An aspartate sat on a loop at the heart of this site, offering a negative charge beside a stretch of exposed backbone. It belonged to the target, a response regulator receiver domain-containing protein from Pedobacter, and the binder was a nanobody.

Target: MMKALVADDEQIIRFGLKLVLKSLWPDIIVSEAQTLDGVADLISTNDFNLAILDINMPGSSGLENLIEFSLQNTTVIIFSGYEKTSSRIESLKQAGVDEFIFKDASVAEIKVALVSHF

Starting nanobody: QVQLQESGGGLVQPGGSLTLSCAASGYTSSIKRMGWFRQAPGKENEGVAAIYVEWGSPTYADSVKGRFTISRDNAKDTVYLRMNSLKPEDTAIYYCASSPRRPTLSEEWDYWGQGTQVTVSS

Folding the sequences together gives this model.
């Protein structure tokens, strides 16, 4: 059974991502977090196949370390409003993020990106 | 279901250089990280360098930083280890490894090559 974590401080974003995930995988179990601390709490007691993480949520300065040292067995996708060439994007590549989806992407583009990892 | 083949080992004088290659075959689209490990006589296996194949993002053991460079080809099926300023303590069998996960240099990896000998001797 596939388990996903969606982390973003905006409820409308989490809701929209949950709908996309359920449309692709009807039986998917989705956990939500609003902060990096919430993410850390969830991964301490859960194994996730997928994590979709907002680059700007509270506590996100620790995001690279979390990805590198605590999510090695999880497909990690960053959902970002930043420009592709920002220094933050490069530091996330150094931490081993699997993919970036930028927030101007269409629903179709988001679905294609998600399916490509599974 | 991934096979790894190292090449490029040999005998070199202290201060010299070698470049190792590791070609992956089989289900290479599954590979997220590739790396190099080494085992010197009488010592435990140690991680040397690793790379995230998608981005080319490298990580190095402290003992080789500034001397060794890991890189990959455009197809992301082959990784290289350029070793400069070689020292006698770099003498070891060098193994290529790969993983469909993102292991650190201190964790276990999924697929291994057969190894290539590097000997640094005056």
């Amino acid at each position: 059974m596939m388990k996903a974590l969606v982390a973003d401080d905006e409820q409308i974003i989490r809701f929209g991502l949950k709908l996309v995930l359920k449309s692709l995988w009807p039986d998917i179990i989705v956990s939500e977090a609003q902060t990096l601390d919430g993410v850390a709490d969830l991964i301490s007691t859960n194994d996730f196949n997928l994590a979709i993480l907002d680059i700007n949520m509270p506590g996100s300065s620790g995001l690279e370390n979390l990805i590198e040292f605590s999510l090695q067995n999880t497909t990690v996708i960053i959902f970002s409003g930043y420009e592709k060439t920002s220094s933050r994007i490069e530091s996330l590549k150094q931490a081993g993020v699997d993919e970036f989806i930028f927030k101007d992407a269409s629903v179709a583009e988001i679905k294609v990106a998600l399916v490509s990892h599974f | 279901q991934v096979q790894l083949q190292e090449s490029g080992g040999g005998l070199v004088q202290p201060g010299g250089s070698l470049t190792l290659s590791c070609a992956a075959s089989g289900y290479t689209s599954s590979i997220k990280r590739m790396g190099w490990f080494r085992q010197a006589p009488g010592k435990e296996n140690e991680g040397v360098a690793a790379i995230y194949v998608e981005w080319g993002s490298p990580t190095y053991a402290d003992s080789v930083k500034g001397r060794f460079t890991i890189s990959r080809d455009n197809a992301k099926d082959t990784v290289y280890l350029r070793m400069n300023s070689l020292k006698p303590e770099d003498t070891a069998i060098y193994y290529c490894a790969s993983s469909p996960r993102r292991p650190t240099l201190s964790e276990e990896w999924d697929y291994w090559g057969q190894g290539t000998q590097v000997t640094v001797s005056s």

Numbering runs sequentially along each chain, not by an antibody scheme. Every structure and binding effect here was computed, not measured.

That aspartate, Asp98, began paired with the binder's Lys32 in CDR1 and Arg102 in CDR3, while CDR2 lay along target residues Lys93 to Val97. Each variant was built on the current lead, and its mutations were kept only if it became the new lead.

## CDR3 positions 101 and 104

The first variant changed arginine 101 to phenylalanine and threonine 104 to glycine. Arg101 had hydrogen-bonded to target Asn73, and Thr104 had rested against target Phe69. In silico, affinity fell far below the starting design's. No reliable binding mode emerged, perhaps because phenylalanine could not supply that bond or glycine loosened the loop.

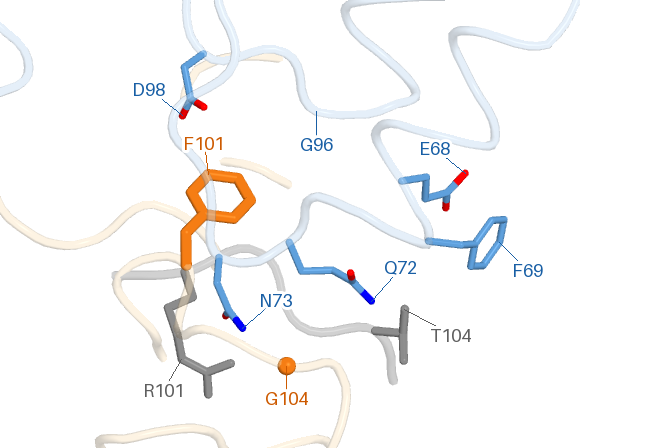
Arginine 101 to phenylalanine and threonine 104 to glycine on the earlier pose near target Phe69 and Asn73, with old side chains gray, new ones orange and target residues blue. Throughout, dashed lines are the polar contacts of just the one model drawn; the text follows the consensus of the predictions, so the two can differ.

## The CDR2 aromatics

Next came tyrosine 52 to glutamine and tryptophan 55 to threonine. Tyr52 had covered target Ala95 and Gly96, while Trp55 lay against Lys93 and Phe100 and bonded to the Val97 backbone. Against the current lead, this pair likely lost heavily on binding. It had no dependable placement, plausibly because small polar side chains could not replace the rings' broad surfaces.

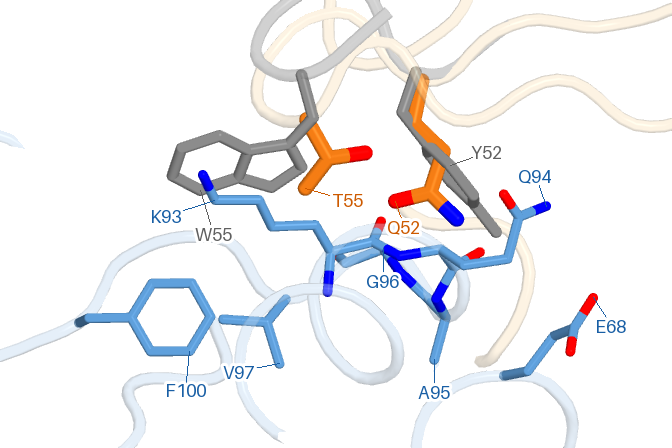
Tyrosine 52 to glutamine and tryptophan 55 to threonine on the earlier pose, near target Lys93, Gly96 and Phe100.

## Lys32 and Ser57

This variant took lysine 32 to tyrosine and serine 57 to glutamine. Lys32 had formed a salt bridge with target Asp98, and Ser57 had bonded to the Lys93 backbone and touched Gln94. The pair was predicted to weaken the interaction greatly. No clear pose was found; the lost charge or crowding at 57 could have been responsible.

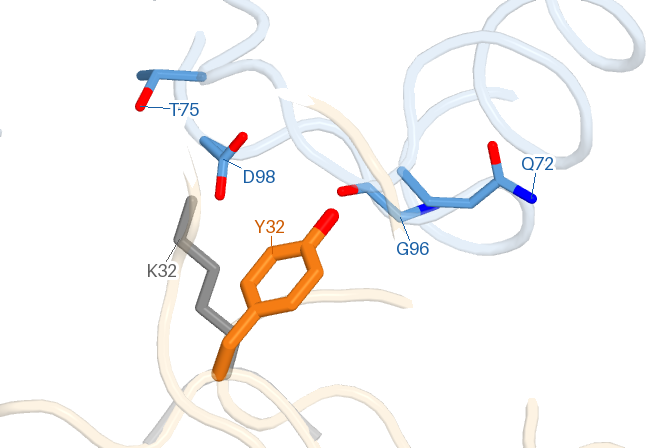
Lysine 32 to tyrosine on the earlier pose, beside target Asp98.

## CDR3 positions 102 and 104

Here the mutations were arginine 102 to glutamine and threonine 104 to isoleucine. Thr104 had touched target Phe69, while Arg102 paired with Asp98 and bonded to the backbone of Leu71, Thr74 and Gly96. The computed verdict was strongly affinity-reducing. The nanobody shifted to another pose, with Ile104 against target Val107 and Gln102 grazing Val107 and Lys111. Shorter, neutral glutamine probably could not hold the original site.

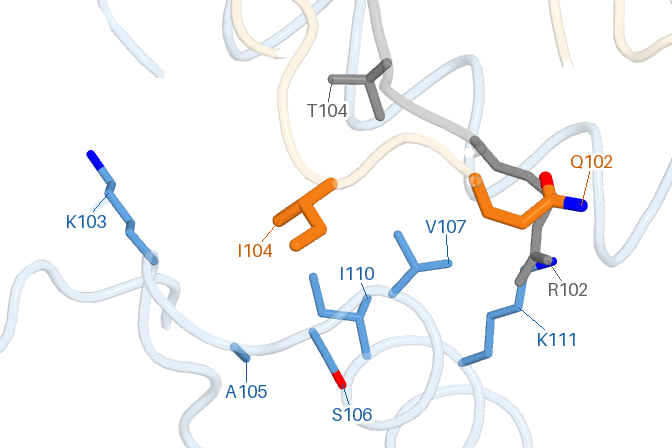
Arginine 102 to glutamine and threonine 104 to isoleucine, with the old binder laid onto the new pose near target Val107 and Lys111.

## Positions 54, 55, 106 and 107

This variant combined glutamate 54 to arginine, tryptophan 55 to phenylalanine, serine 106 to asparagine and glutamate 107 to threonine. Glu54 and Ser106 had lacked steady contacts, Trp55 had met target Lys93, Val97 and Phe100, and Glu107 had bonded to Gln72. Predicted binding improved, making this the current lead.

Arg54 formed a salt bridge with target Glu99 and bonded to the Asp98 backbone. Phe55 stayed against Lys93 and Phe100 without the Val97 bond, Asn106 and Thr107 made no lasting contact, and Arg101 lost its bond to Asn73. Reversing the charge beside an acidic patch was the likeliest benefit, though it was not tested alone.

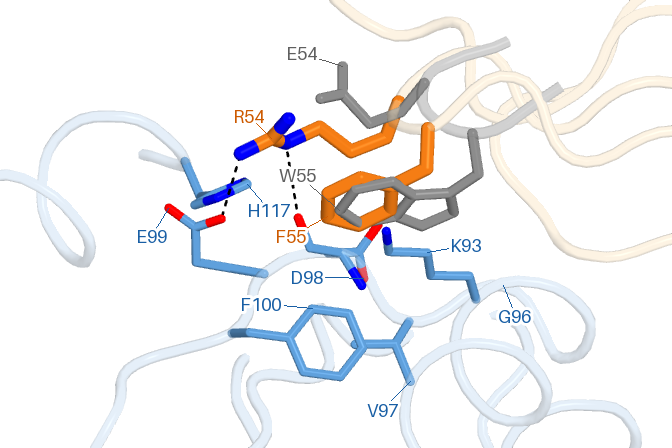
Glutamate 54 to arginine and tryptophan 55 to phenylalanine, near target Asp98, Glu99 and Phe100.

## Tyr52 and Arg54

Tyrosine 52 to arginine came with arginine 54 to leucine. Tyr52 had spanned target Gln94 to Gly96, and Arg54 had held Asp98 and Glu99. With these substitutions, the binder was expected to bind far less strongly. Its placement became uncertain, consistent with losing both a ring and a salt bridge.

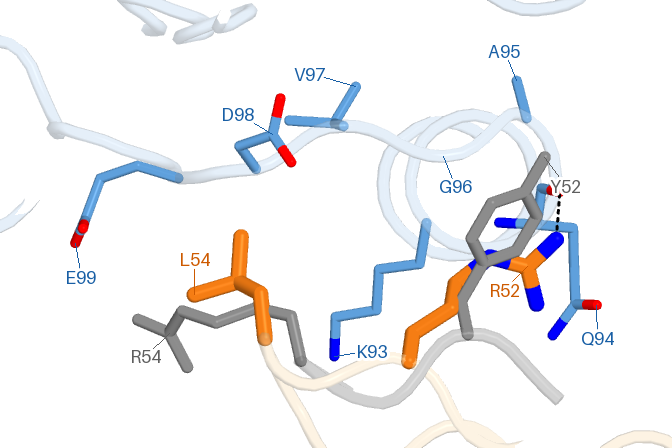
Tyrosine 52 to arginine and arginine 54 to leucine, along target Gln94 to Glu99.

## Ser57 and Arg102

Serine 57 to alanine removed a hydroxyl by the target's Lys93 backbone, and arginine 102 to serine shortened the side chain reaching Ile67 and Asp98. Modelled affinity dropped steeply relative to the lead. No convincing complex formed, probably because neither replacement could reproduce the old side-chain bonds.

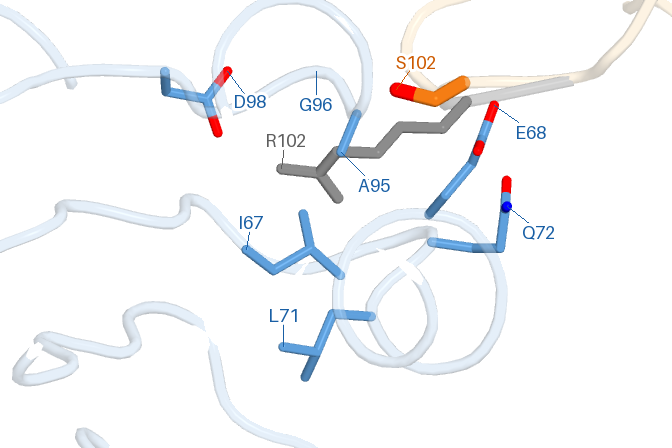
Arginine 102 to serine on the earlier pose, near target Ile67, Leu71 and Asp98.

## Positions 55 and 103

Next were phenylalanine 55 to tryptophan and proline 103 to valine. Phe55 had leaned on target Lys93 and Phe100, and Pro103 had only brushed Gln72. This variant likely won on binding and became the current lead.

Trp55 regained the Val97 backbone bond, which its ring NH can donate and phenylalanine cannot. Val103 had no steady partner, but the binder's Arg33 and Tyr52 both engaged target Glu68, and Arg101 settled against Asn73. The restored bond, a subtly reshaped CDR3 or both may have helped.

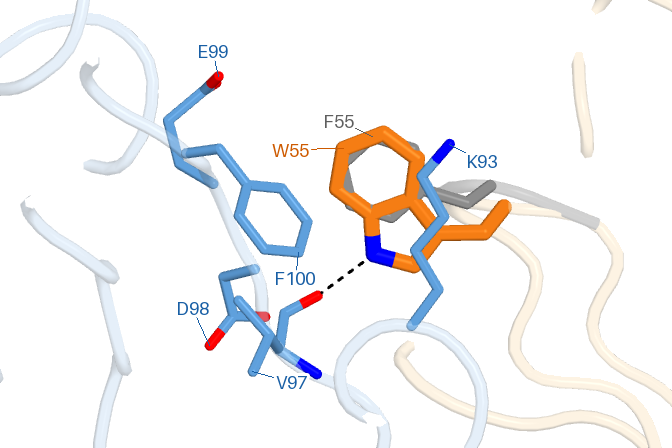
Phenylalanine 55 to tryptophan, near target Lys93, Val97 and Phe100.

## Positions 54, 57, 58 and 101

The mutations were arginine 54 to glutamine, serine 57 to glutamate, proline 58 to isoleucine and arginine 101 to lysine. The old residues had contacted target Asp98 and Glu99, Lys93 and Gln94, Gln94, and Asn73, respectively. The set was predicted to weaken the interaction sharply.

Ile58 and Lys101 preserved their predecessors' contacts. Gln54 kept the Asp98 backbone bond but lost the salt bridge, while Glu57 lost the Lys93 bond and sat near target Glu90. Lost attraction and new repulsion were the probable costs.

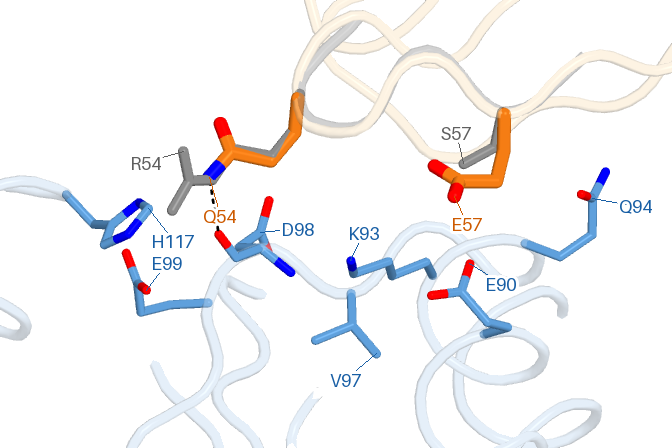
Arginine 54 to glutamine and serine 57 to glutamate, near target Glu90, Lys93 and Glu99.

## Histidine and lysine in CDR2

This variant changed tyrosine 52 to histidine and arginine 54 to lysine, at positions contacting target Glu68 and Gln94 to Gly96, and Asp98 and Glu99, respectively. The prediction marked it as severely affinity-reducing, and no trustworthy pose emerged. Keeping a ring and a positive charge was apparently insufficient, suggesting that reach and bonding geometry mattered.

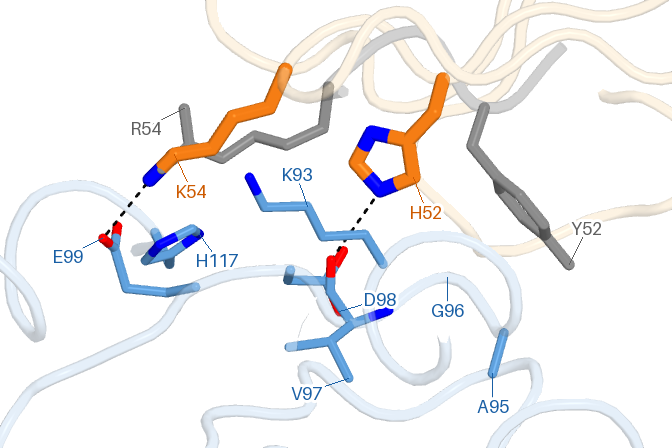
Tyrosine 52 to histidine and arginine 54 to lysine, near target Gly96, Asp98 and Glu99.

## Isoleucine at 52, histidine at 102

Tyrosine 52 to isoleucine replaced the ring bonded to target Glu68, and arginine 102 to histidine replaced a partner of Asp98. Computed binding was badly impaired. Ile52 touched only Gln94, while His102 reached Gln72 and Gly96 but made no salt bridge. Both seemed too short, and the binder's Arg33 and Ser57 lost their contacts too.

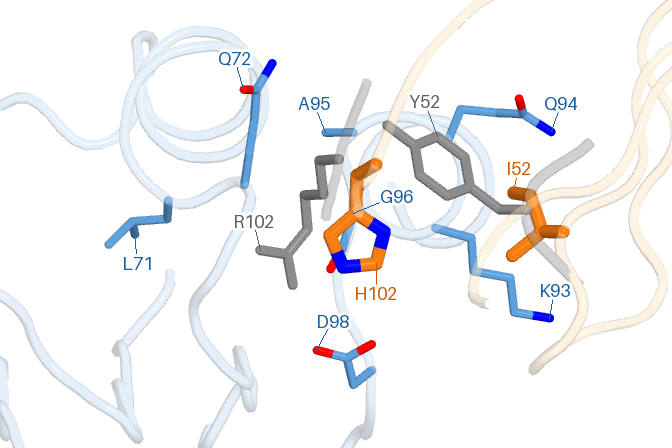
Tyrosine 52 to isoleucine and arginine 102 to histidine, near target Gln72, Gln94 and Gly96.

## Trp55 and Arg102

Here tryptophan 55 to leucine accompanied arginine 102 to phenylalanine. Trp55 had bonded to the target's Val97 backbone, and Arg102 to that of Leu71, Thr74 and Gly96. So altered, the binder was expected to bind much more weakly. It found no settled position, perhaps because neither new side chain can donate a hydrogen bond.

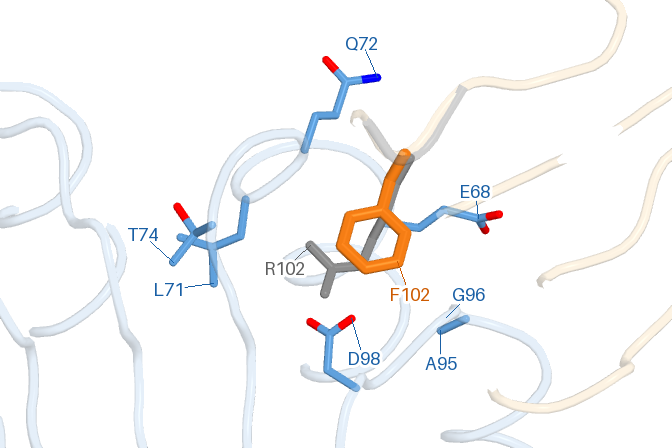
Arginine 102 to phenylalanine on the earlier pose, near target Leu71, Thr74 and Asp98.

## CDR3 positions 104 and 107

This variant took threonine 104 to serine and threonine 107 to glutamate. Thr104 had just grazed target Phe69, and Thr107 had no steady partner. In silico, affinity rose, and the variant became the current lead. Glu107 recovered its hydrogen bond to target Gln72, while Ser104 made no lasting contact. Glutamate's longer reach was a plausible cause, though serine may have contributed.

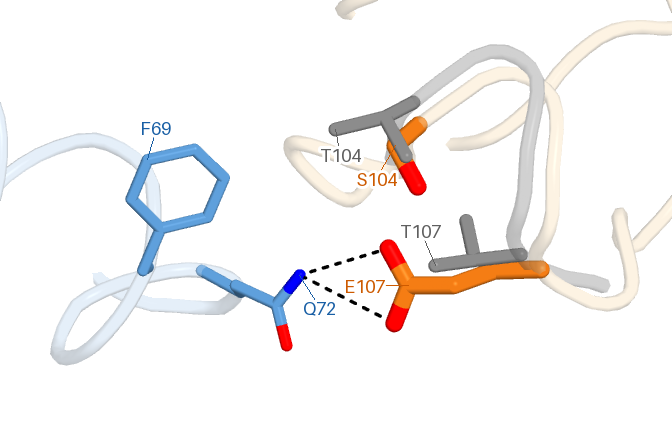
Threonine 104 to serine and threonine 107 to glutamate, near target Phe69 and Gln72.

## Either side of Arg102

Arginine 101 to serine was paired with valine 103 to proline. Arg101 had rested on target Asn73, and Val103 had skimmed Gln72. Against the lead, this likely lost by a wide margin. Ser101 only brushed Gln72 and Asn73, Pro103 made no steady contact, and Arg33 and Tyr52 released target Glu68. Those links had first appeared alongside Val103, hinting that CDR3's shape supported them indirectly.

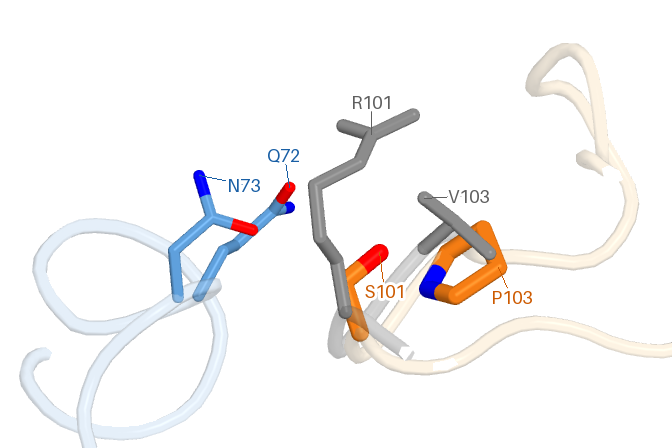
Arginine 101 to serine and valine 103 to proline, near target Gln72 and Asn73.

## Proline at 52, alanine at 102

Next came tyrosine 52 to proline and arginine 102 to alanine, replacing residues that had touched target Gly96 and bonded to Glu68 and Asp98, respectively. The pair was predicted to weaken the interaction drastically. No credible pose remained, presumably because so much contact surface and polar bonding had gone.

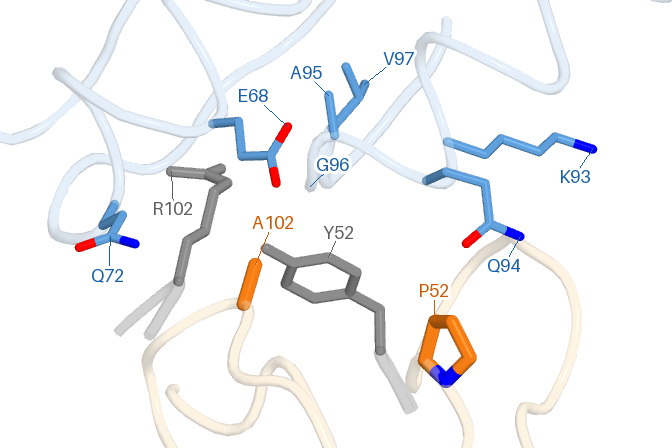
Tyrosine 52 to proline and arginine 102 to alanine, near target Glu68, Gln72 and Gly96.

## Tryptophan at 52 and 101

The mutations were tyrosine 52 to tryptophan and arginine 101 to tryptophan, at positions touching target Glu68 and Gln94 to Gly96, and Asn73, respectively. The modelled effect was strongly affinity-reducing. Trp101 still met Asn73, and Trp52 covered Gln94 to Gly96 and bonded to the Gln94 backbone. However, Glu68 lost both Tyr52 and Arg33, and Ser57 lost its Lys93 bond. Extra bulk seemed a poor substitute for tyrosine's hydroxyl.

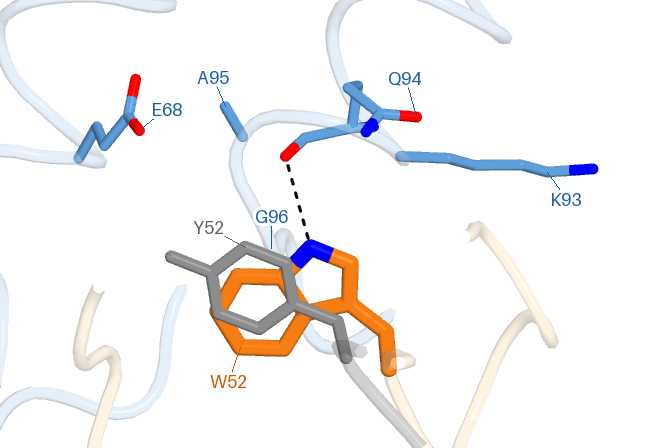
Tyrosine 52 to tryptophan, near target Glu68 and Gln94 to Gly96.

## Positions 54, 57, 58 and 100

This variant combined arginine 54 to asparagine, serine 57 to arginine, proline 58 to isoleucine and proline 100 to leucine. Arg54 had paired with target Glu99, Ser57 and Pro58 had bonded to Lys93 and Gln94, and Pro100 had grazed Asn73. Predicted binding was greatly impaired. With no reliable pose the cause stayed unclear, though the missing salt bridge and bulk at 57 were candidates.

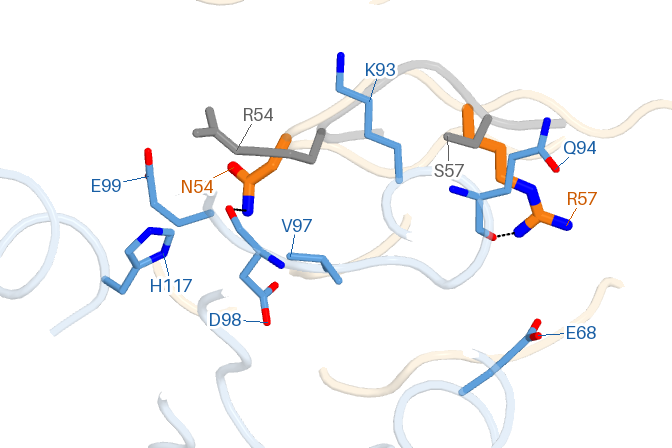
Arginine 54 to asparagine and serine 57 to arginine, near target Lys93, Gln94 and Glu99.

## Positions 52, 54, 58 and 102

Tyrosine 52 to arginine, arginine 54 to histidine, proline 58 to isoleucine and arginine 102 to serine came together. The originals had bonded to target Glu68, Glu99, Gln94 and Asp98, respectively. Carrying these, the binder was expected to bind far less tightly. It could not be placed with confidence, probably because partners for all those acidic residues changed at once.

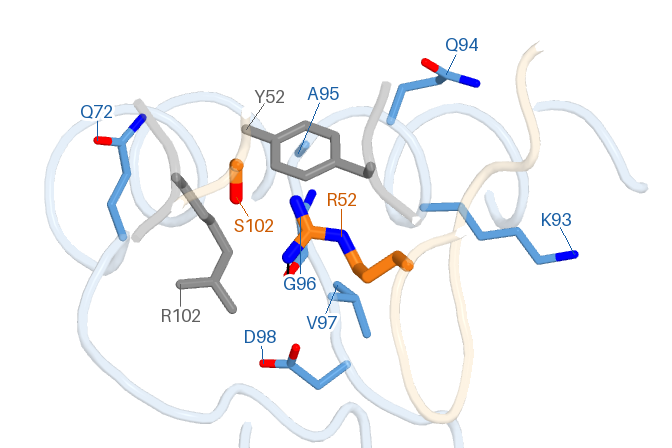
Tyrosine 52 to arginine and arginine 102 to serine, near target Gln94, Gly96 and Asp98.

## Positions 52, 99, 101 and 107

Here the mutations were tyrosine 52 to serine, serine 99 to alanine, arginine 101 to serine and glutamate 107 to threonine. Ser99 had no steady contact, while Tyr52, Arg101 and Glu107 had met target Glu68, Asn73 and Gln72. Computed affinity declined steeply, and no stable placement appeared. The shorter side chains probably could not reach those partners.

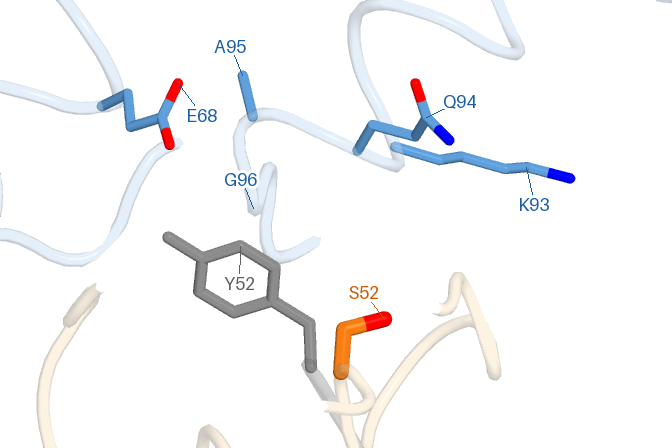
Tyrosine 52 to serine, near target Glu68 and Gln94 to Gly96.

## What this target wanted

The best design was the lead that gained Ser104 and recovered Glu107. It differed from the start at Arg54, Val103, Ser104 and Asn106, and was predicted to bind far better, with a confidently modelled interface.

Final nanobody: QVQLQESGGGLVQPGGSLTLSCAASGYTSSIKRMGWFRQAPGKENEGVAAIYVRWGSPTYADSVKGRFTISRDNAKDTVYLRMNSLKPEDTAIYYCASSPRRVSLNEEWDYWGQGTQVTVSS

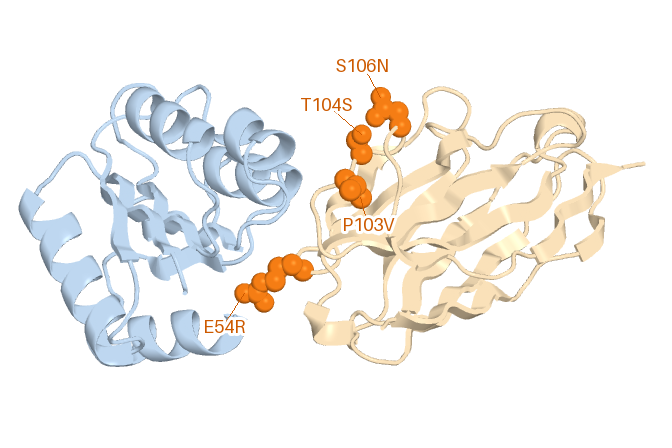
The final complex, with the target pale blue, the binder pale orange and side chains that differ from the start as orange spheres.

Because mutations always came in groups, each position's role was an inference. The predictions favored positive side chains facing the target's acidic residues: Lys32 and Arg102 at Asp98, Arg33 at Glu68, and Arg54 at Glu99. Arg102 looked especially hard to replace, reaching Ile67 and Val76 while bonding to the surrounding loop backbone.

They also favored rings that donate hydrogen bonds, with binder Tyr52 over target Gln94 to Gly96 and reaching Glu68, and Trp55 against Lys93 and Phe100 and bonded to Val97. Around the edge, they preferred a small hydroxyl at binder position 57, Pro58 and Thr59 beside target Gln94, Arg101 against Asn73, Glu107 reaching Gln72, and valine at 103.

The predictions argued against replacing Tyr52 or Arg102, removing the positive charge at 32 or 54, putting a small side chain at 55, or placing an acid at 57 near the target's Glu90.